Mutations in a nanobody modelled against a DUF2007 domain-containing protein

The target is a DUF2007 domain-containing protein from Streptosporangiales, possibly a single domain of it.

Target sequence: MDAIMMLGWLLEHDVNALIRVDAERGGIRPWTFHASGGPQDDRWTVRADAYSAEECLQQVRKALRAHGLDLPEQGS

Starting nanobody (VHH) sequence: QVQLVESGGGLVQAGGSLRLSCAASGSVSSISWNGWYRQAPGKERELVAAIVISDGETYYADSVKGRFTISRDNAKNTVYLQMNSLKPEDTAVYYCAAILRGSLRRYWGQGTQVTVSS

Predicted complex (target, then binder):
């Protein structure tokens, strides 16, 4: 699953999300994922920072599953 | 709707062990995920361990890896947290949580106090 498809899926499940790269960080985990969701009275948030886009997406899947959100698998 | 009741907390010496239990009632067949959180005084509630019901995959906070084990008895609708090699910094109120399939709403237990003396 690529990042655009992942963001689309999250939108359909009422999850706010962004993937960001901070070029100013000089390669110190410049890739950031941030997401939030849940009802207004019990919101959750997830953040991952990584050295590469691939690592970021892997950490995102793990973090979301740890919080009960299971992204669909892309190909197996 | 799901109700969660924790038990098994208490006072224990550093290096000791405790096993927490979380019994679920209500719409228990719809539970898709269970988690244990903890909150120490002056700190935010943090995820300690989680289990995904469909495949049994588990997740742990780095601070507890190798020491804590989450497990689930599906027949009893009960989730356990085995806590070994306890440290004073593990002192917190421990909360059980569940998510039902098709929802992101977390259901919480009342919490159980764990105190680790040095």
């Amino acid at each position: 699953m690529d990042a655009i498809m992942m963001l689309g899926w999250l939108l359909e499940h009422d999850v706010n999300a962004l993937i960001r790269v901070d070029a100013e960080r000089g390669g110190i985990r410049p890739w950031t994922f941030h997401a939030s969701g849940g009802p207004q009275d019990d919101r959750w948030t997830v953040r991952a920072d990584a050295y590469s886009a691939e690592e970021c997406l892997q950490q995102v899947r793990k973090a979301l599953r740890a919080h009960g959100l299971d992204l669909p698998e892309q190909g197996s | 709707q799901v109700q969660l009741v924790e038990s098994g907390g208490g006072l224990v010496q550093a290096g000791g062990s405790l096993r927490l239990s979380c019994a679920a009632s209500g719409s228990v067949s719809s539970i898709s995920w269970n988690g244990w959180y903890r909150q120490a005084p002056g700190k935010e509630r943090e995820l300690v361990a989680a289990i995904v019901i469909s495949d049994g995959e588990t997740y742990y906070a780095d601070s507890v890896k190798g020491r804590f084990t989450i497990s689930r008895d599906n027949a009893k609708n009960t989730v356990y947290l085995q806590m070994n090699s306890l440290k004073p910094e593990d002192t917190a109120v421990y909360y059980c949580a569940a998510i039902l399939r098709g929802s992101l709403r977390r259901y919480w237990g009342q919490g159980t106090q764990v105190t680790v003396s040095s």

All structures and binding effects described here come from computation, not measurement.

The first mutant carries R106F in the binder's CDR3 (numbering is sequential along each chain), and its predicted binding is weaker than that of the starting design, which remains the incumbent. R106 lies against target D42, forms a salt bridge with it and hydrogen bonds to the backbone of target R43. The mutant cannot be placed reliably on the target, but a phenyl ring has neither charge nor hydrogen bond donors, which probably explains the loss.

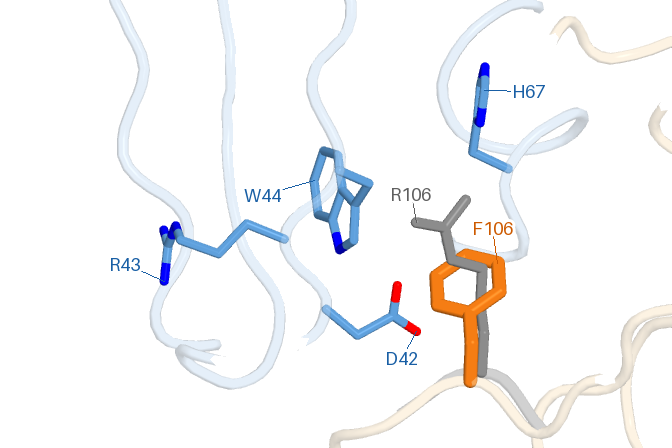
R106F laid onto the earlier design's pose, with the old side chain in gray, the new one in orange and target D42, R43, W44 and H67 in blue. The close-ups each come from a single predicted structure, whose polar contacts are dashed; only those that persist from model to model count as bonds in the text.

Y59T, in CDR2, also weakens predicted binding. The tyrosine rests against K62, R65 and A66 on a target helix and hydrogen bonds to R65. The mutant's position is uncertain, though threonine is plausibly too short to cover the same surface.

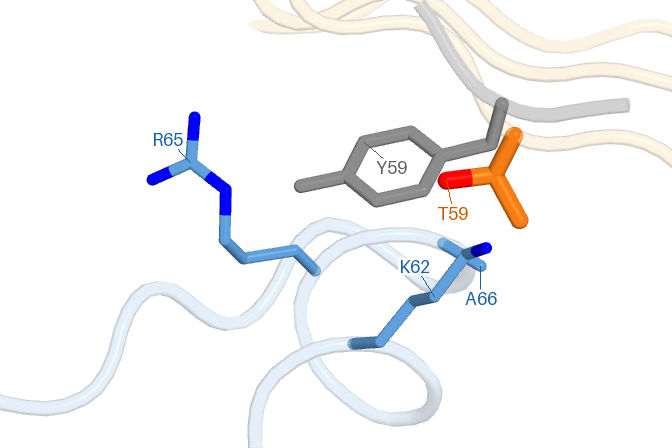
Y59T with target K62, R65 and A66.

With W33T in CDR1, predicted binding is stronger, and this mutant becomes the incumbent. The tryptophan covers target A66, H67 and G68 and hydrogen bonds to the A66 backbone, whereas threonine keeps only the packing against A66. Elsewhere, binder E57 gains a salt bridge with target R61 and binder I99 meets target H67, while binder L47 leaves target A66 and H67 and binder Y59 loses its hydrogen bond. Removing the rigid indole may let the surrounding interface settle more favorably, since the contacts at position 33 alone do not explain the gain.

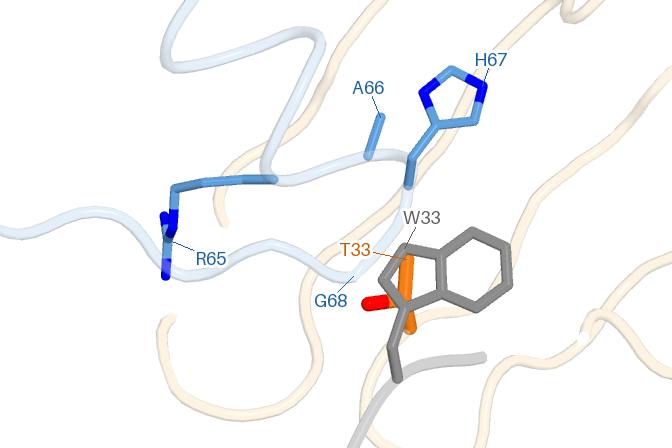
W33T with target R65, A66, H67 and G68.

R106Y makes predicted binding far weaker. In the incumbent, R106 retains its earlier contacts and adds a hydrogen bond from its own backbone to target D42. No dependable complex emerges with tyrosine, whose hydroxyl can donate a hydrogen bond but presumably cannot replace a positive charge beside the aspartate.

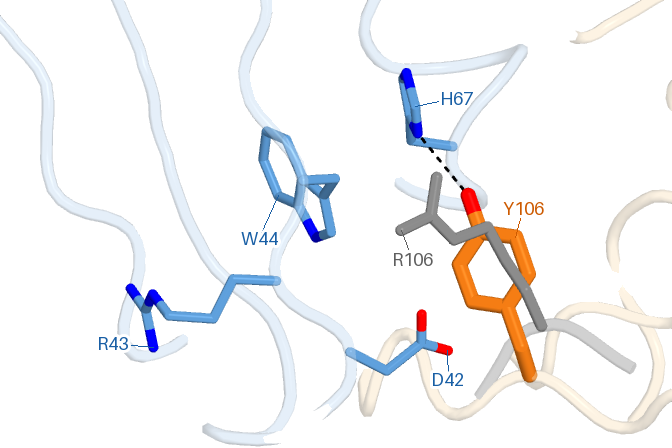
R106Y with target D42, R43, W44 and H67.

The CDR2 mutation S54I leaves predicted binding about the same and is not kept. Serine and isoleucine both only graze target R65, so the larger hydrophobic side chain appears to find little to bury against.

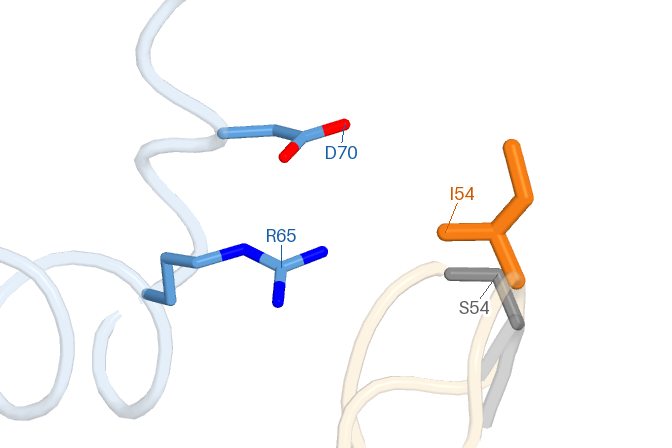
S54I with target R65 and D70.

Combining Y59L with R106K gives weaker predicted binding. Binder Y59 now contacts target A63 and A66, and leucine preserves both contacts while adding target K62. Lysine at 106 keeps the salt bridge with target D42 but loses the packing and backbone hydrogen bond there, along with the hydrogen bond to the target R43 backbone. This suggests that charge alone cannot substitute for arginine's broad guanidinium group, although the effects of the two mutations cannot be separated.

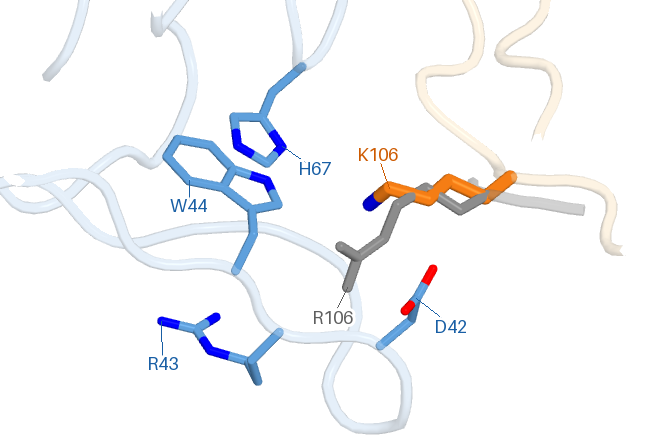
R106K with target D42, R43, W44 and H67.

For R106N, predicted binding is again weaker than the incumbent's. Only the hydrogen bond from the binder backbone to target D42 survives, a contact that needs no particular side chain. Asparagine is neutral, so it cannot form the salt bridge, and it is probably too short to reach the backbone of target R43.

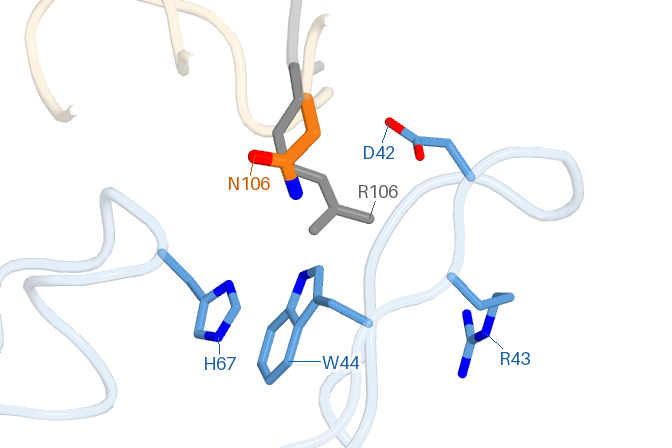
R106N with target D42, R43, W44 and H67.

L104I, in CDR3, strengthens predicted binding and joins T33 in the incumbent. Leucine contacts target L69, whereas isoleucine sits against P39 in a different target loop. In addition, binder Y37 hydrogen bonds to target H67, binder D62 forms a salt bridge with target R29, and binder R106 meets W44 on a target strand. The two isomers match in size and are similarly hydrophobic, so the benefit likely comes from shape, with branching nearer the backbone changing how CDR3 sits.

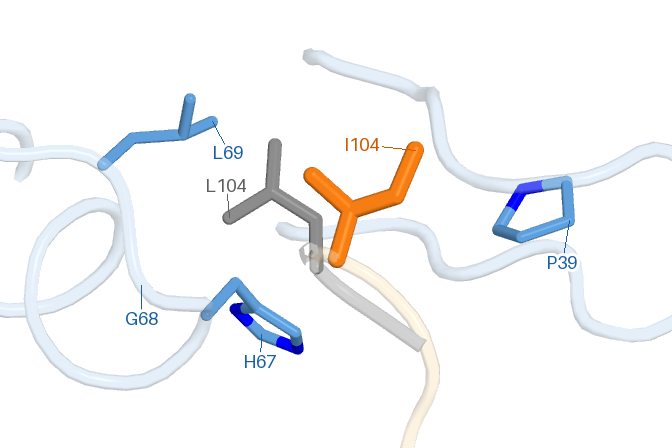
L104I with target P39, H67, G68 and L69.

The CDR2 mutant V52W has weaker predicted binding. Valine contacts only target R65, while tryptophan spreads across target K62, R65 and A66 and hydrogen bonds to the R65 backbone. Binder R106 also gains contact with target H67. These additions do not account for the outcome, and they show that a more extensive modelled interface need not be a more favorable one.

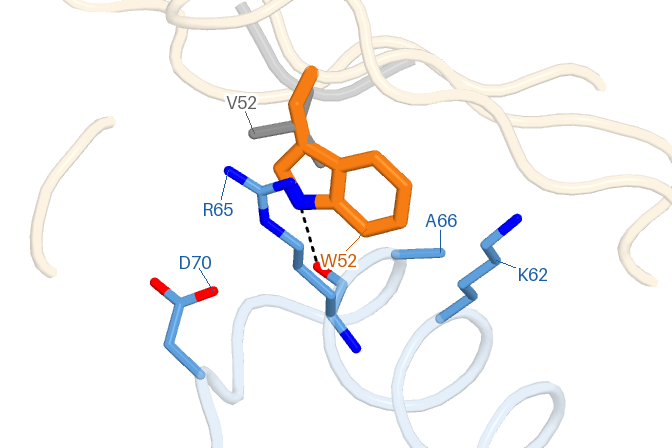
V52W with target K62, R65, A66 and D70.

When Y59D is introduced, predicted binding becomes far weaker. The incumbent's tyrosine lies against target K62 and A63, but aspartate reaches only K62 and forms no salt bridge with it. Binder E57 gains packing against target R65, and binder R106 loses its packing against target D42. A short carboxylate is costly to remove from water and probably suits this partly nonpolar helix face poorly, despite the nearby lysine.

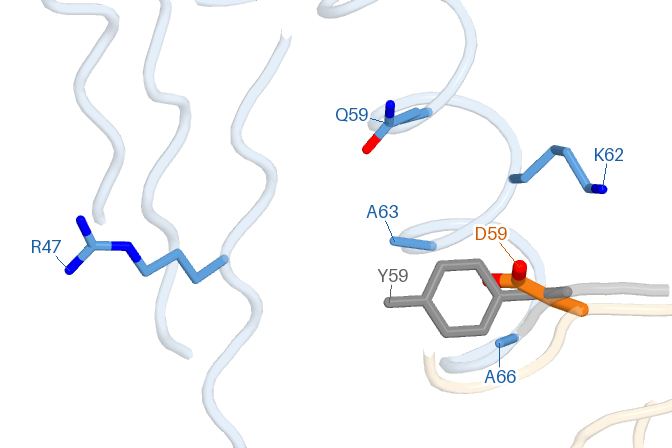
Y59D with target R47, Q59, K62, A63 and A66.

V52I and I104S together leave predicted binding essentially unchanged, and neither is carried forward. Isoleucine at 52 contacts target R65 as valine does. Serine at 104 only brushes target P39 and D42, while binder R105 loses contact with target P39 and binder R106 with target W44. Either this CDR3 packing contributes little or the larger residue at 52 offsets its loss; the double mutant cannot distinguish the two.

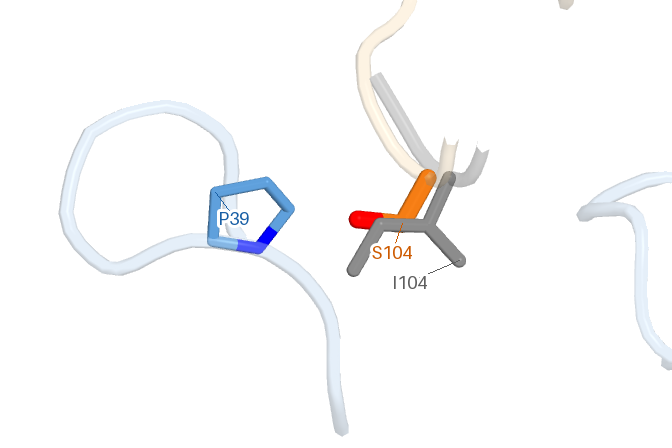
I104S with target P39.

T58V, in CDR2, makes no appreciable difference to predicted binding, so the incumbent stands. Both threonine and the similarly shaped valine make only marginal contact with target K62, which suggests that the hydroxyl matters little. Binder R105 again loses contact with target P39, at no evident cost.

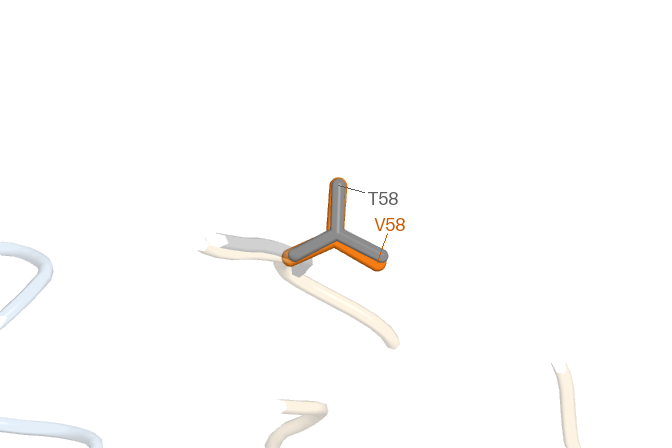
T58V, with no target residue close enough to be drawn.

With R106S, predicted binding is far weaker. The arginine it replaces lies against target D42 and W44 and maintains its salt bridge and hydrogen bonds in the target's D42 and R43 loop. The serine mutant has no well-defined binding position, and so small and neutral a side chain is unlikely to preserve that network.

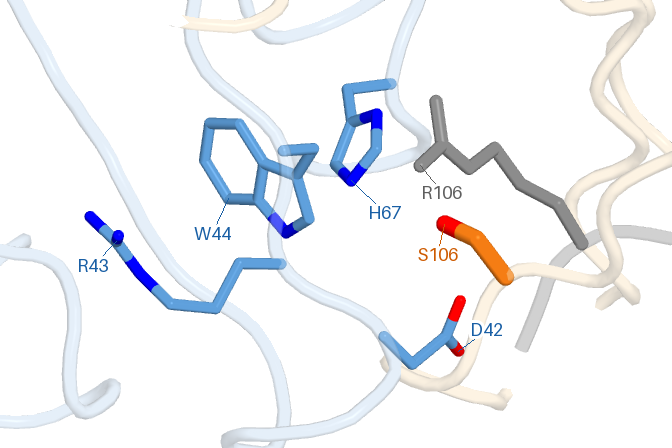
R106S with target D42, R43, W44 and H67.

The pair T33R and Y59I yields stronger predicted binding, and both join I104 in the incumbent. Where threonine contacts only target A66, arginine hydrogen bonds to the backbone of target R65, lies against target G68 and forms a salt bridge with target D70, although it also comes close to the like charge of R65. Isoleucine at 59 keeps the contact with target K62 and exchanges target A63 for A66. Binder Y37 gains packing against target H67, and the backbone of binder T58 hydrogen bonds to target K62. Meanwhile, binder D62 loses its salt bridge with target R29, and binder R106 loses its packing and backbone hydrogen bond to target D42. A plausible reading is that arginine reaches the acidic residue beyond the helix while isoleucine takes over covering A66, but neither mutation can be credited alone.

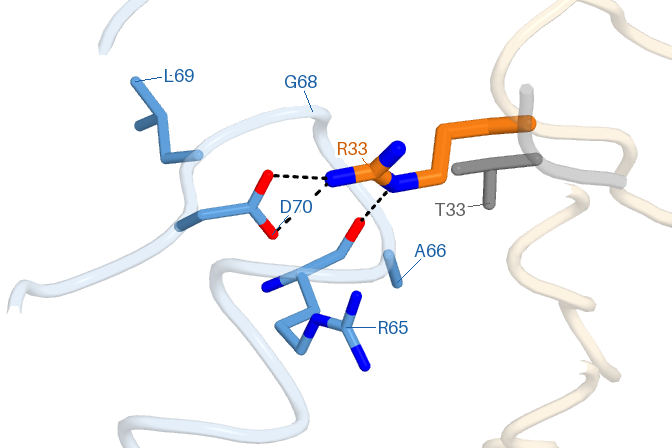
T33R with target R65, A66, G68, L69 and D70.

R33H combined with V52N makes predicted binding far weaker. The complex is too uncertain for new contacts to be assigned. Histidine is shorter than arginine and mostly neutral, so it would probably lose the salt bridge with target D70, and asparagine puts a polar amide where valine rests against target R65. Either change, or both, could be responsible.

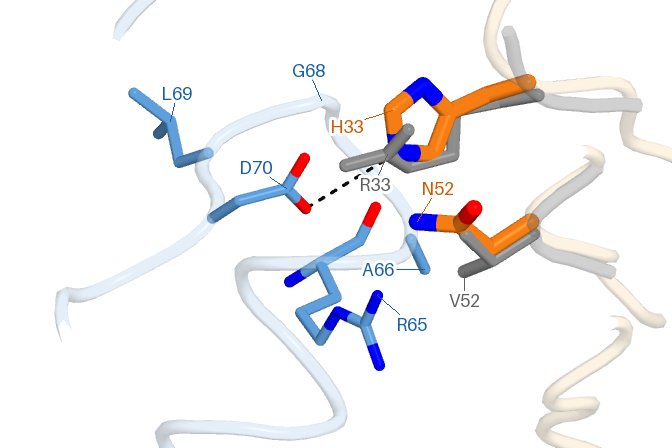
R33H and V52N with target R65, A66, G68, L69 and D70.

For the CDR2 pair S54F and D55G, predicted binding is also much weaker. In the incumbent, S54 scarcely reaches target R65, whereas D55 forms a salt bridge with it. The mutant has no trustworthy placement, but glycine necessarily removes that charge pair and may loosen the loop. The earlier tolerance of S54I points toward D55G as the cause, without excluding a penalty from the phenyl ring.

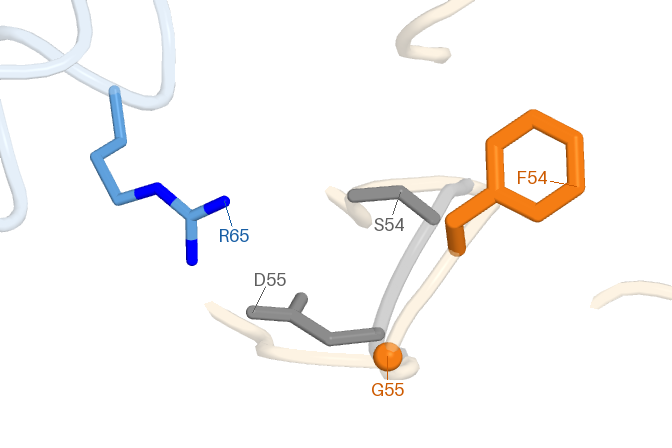
S54F and D55G laid onto the earlier design's pose, with target R65.

I99Y, in CDR3, gives stronger predicted binding and is adopted. Isoleucine already contacts target H67, and tyrosine keeps that packing while adding a hydrogen bond to it. In the binder framework, W108 gains packing against target D42 and Y37 loses its packing against target H67. An aromatic ring bearing a hydroxyl likely suits histidine, which is both flat and polar.

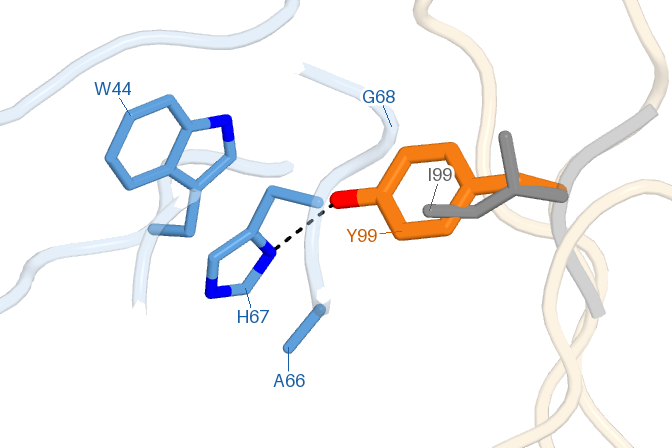
I99Y with target W44, A66, H67 and G68.

R106A leaves predicted binding far weaker than that of this incumbent. The arginine still supplies the salt bridge with target D42 and the hydrogen bond to the target R43 backbone. A methyl group can make neither, which is the likely reason that the mutant yields no reliable complex.

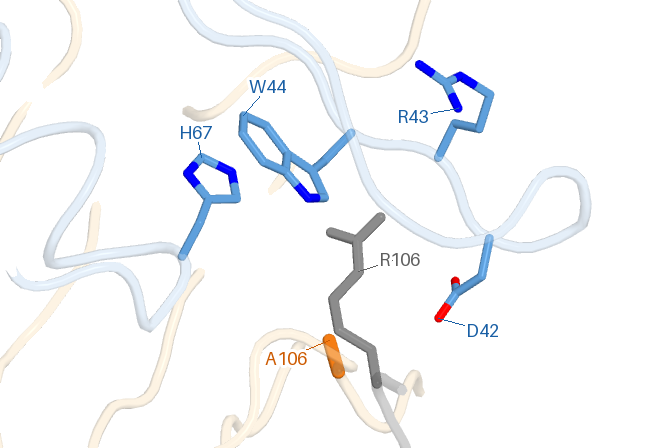
R106A with target D42, R43, W44 and H67.

The best design overall differs from the start by W33R, Y59I, I99Y and L104I. Its predicted binding is far stronger than that of the starting nanobody, and its interface is modelled with confidence.

Final sequence: QVQLVESGGGLVQAGGSLRLSCAASGSVSSISRNGWYRQAPGKERELVAAIVISDGETIYADSVKGRFTISRDNAKNTVYLQMNSLKPEDTAVYYCAAYLRGSIRRYWGQGTQVTVSS

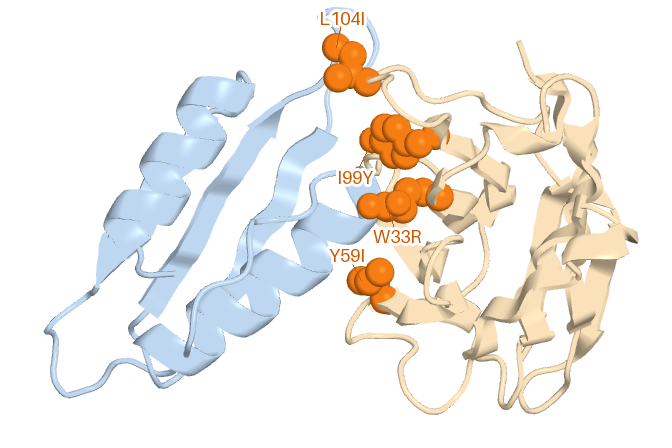
The whole final complex, with the target in pale blue, the binder in pale orange and the side chains that differ from the start as orange spheres.

The predictions favor a binder that engages both the target helix from K62 to H67 and the target loop around D42. The clearest preference is for arginine at binder position 106, pairing with target D42 and hydrogen bonding to the target R43 backbone, with binder W108 also contacting D42. Along the helix, the favored design places acidic D55 and E57 against target R65, compact nonpolar A50, V52 and I59 over target K62, R65 and A66, and Y99 against target H67. Binder R33, favored together with I59, reaches target D70, and isoleucine is preferred to leucine at 104, where it meets target P39.

The predictions argue against aromatic or small neutral residues at binder position 106, tryptophan at 33 or 52, and short polar or acidic residues at 59. They also disfavor the paired changes Y59L with R106K, R33H with V52N, and S54F with D55G. Hydrophobic replacements at the peripheral positions 54 and 58 offer no predicted gain.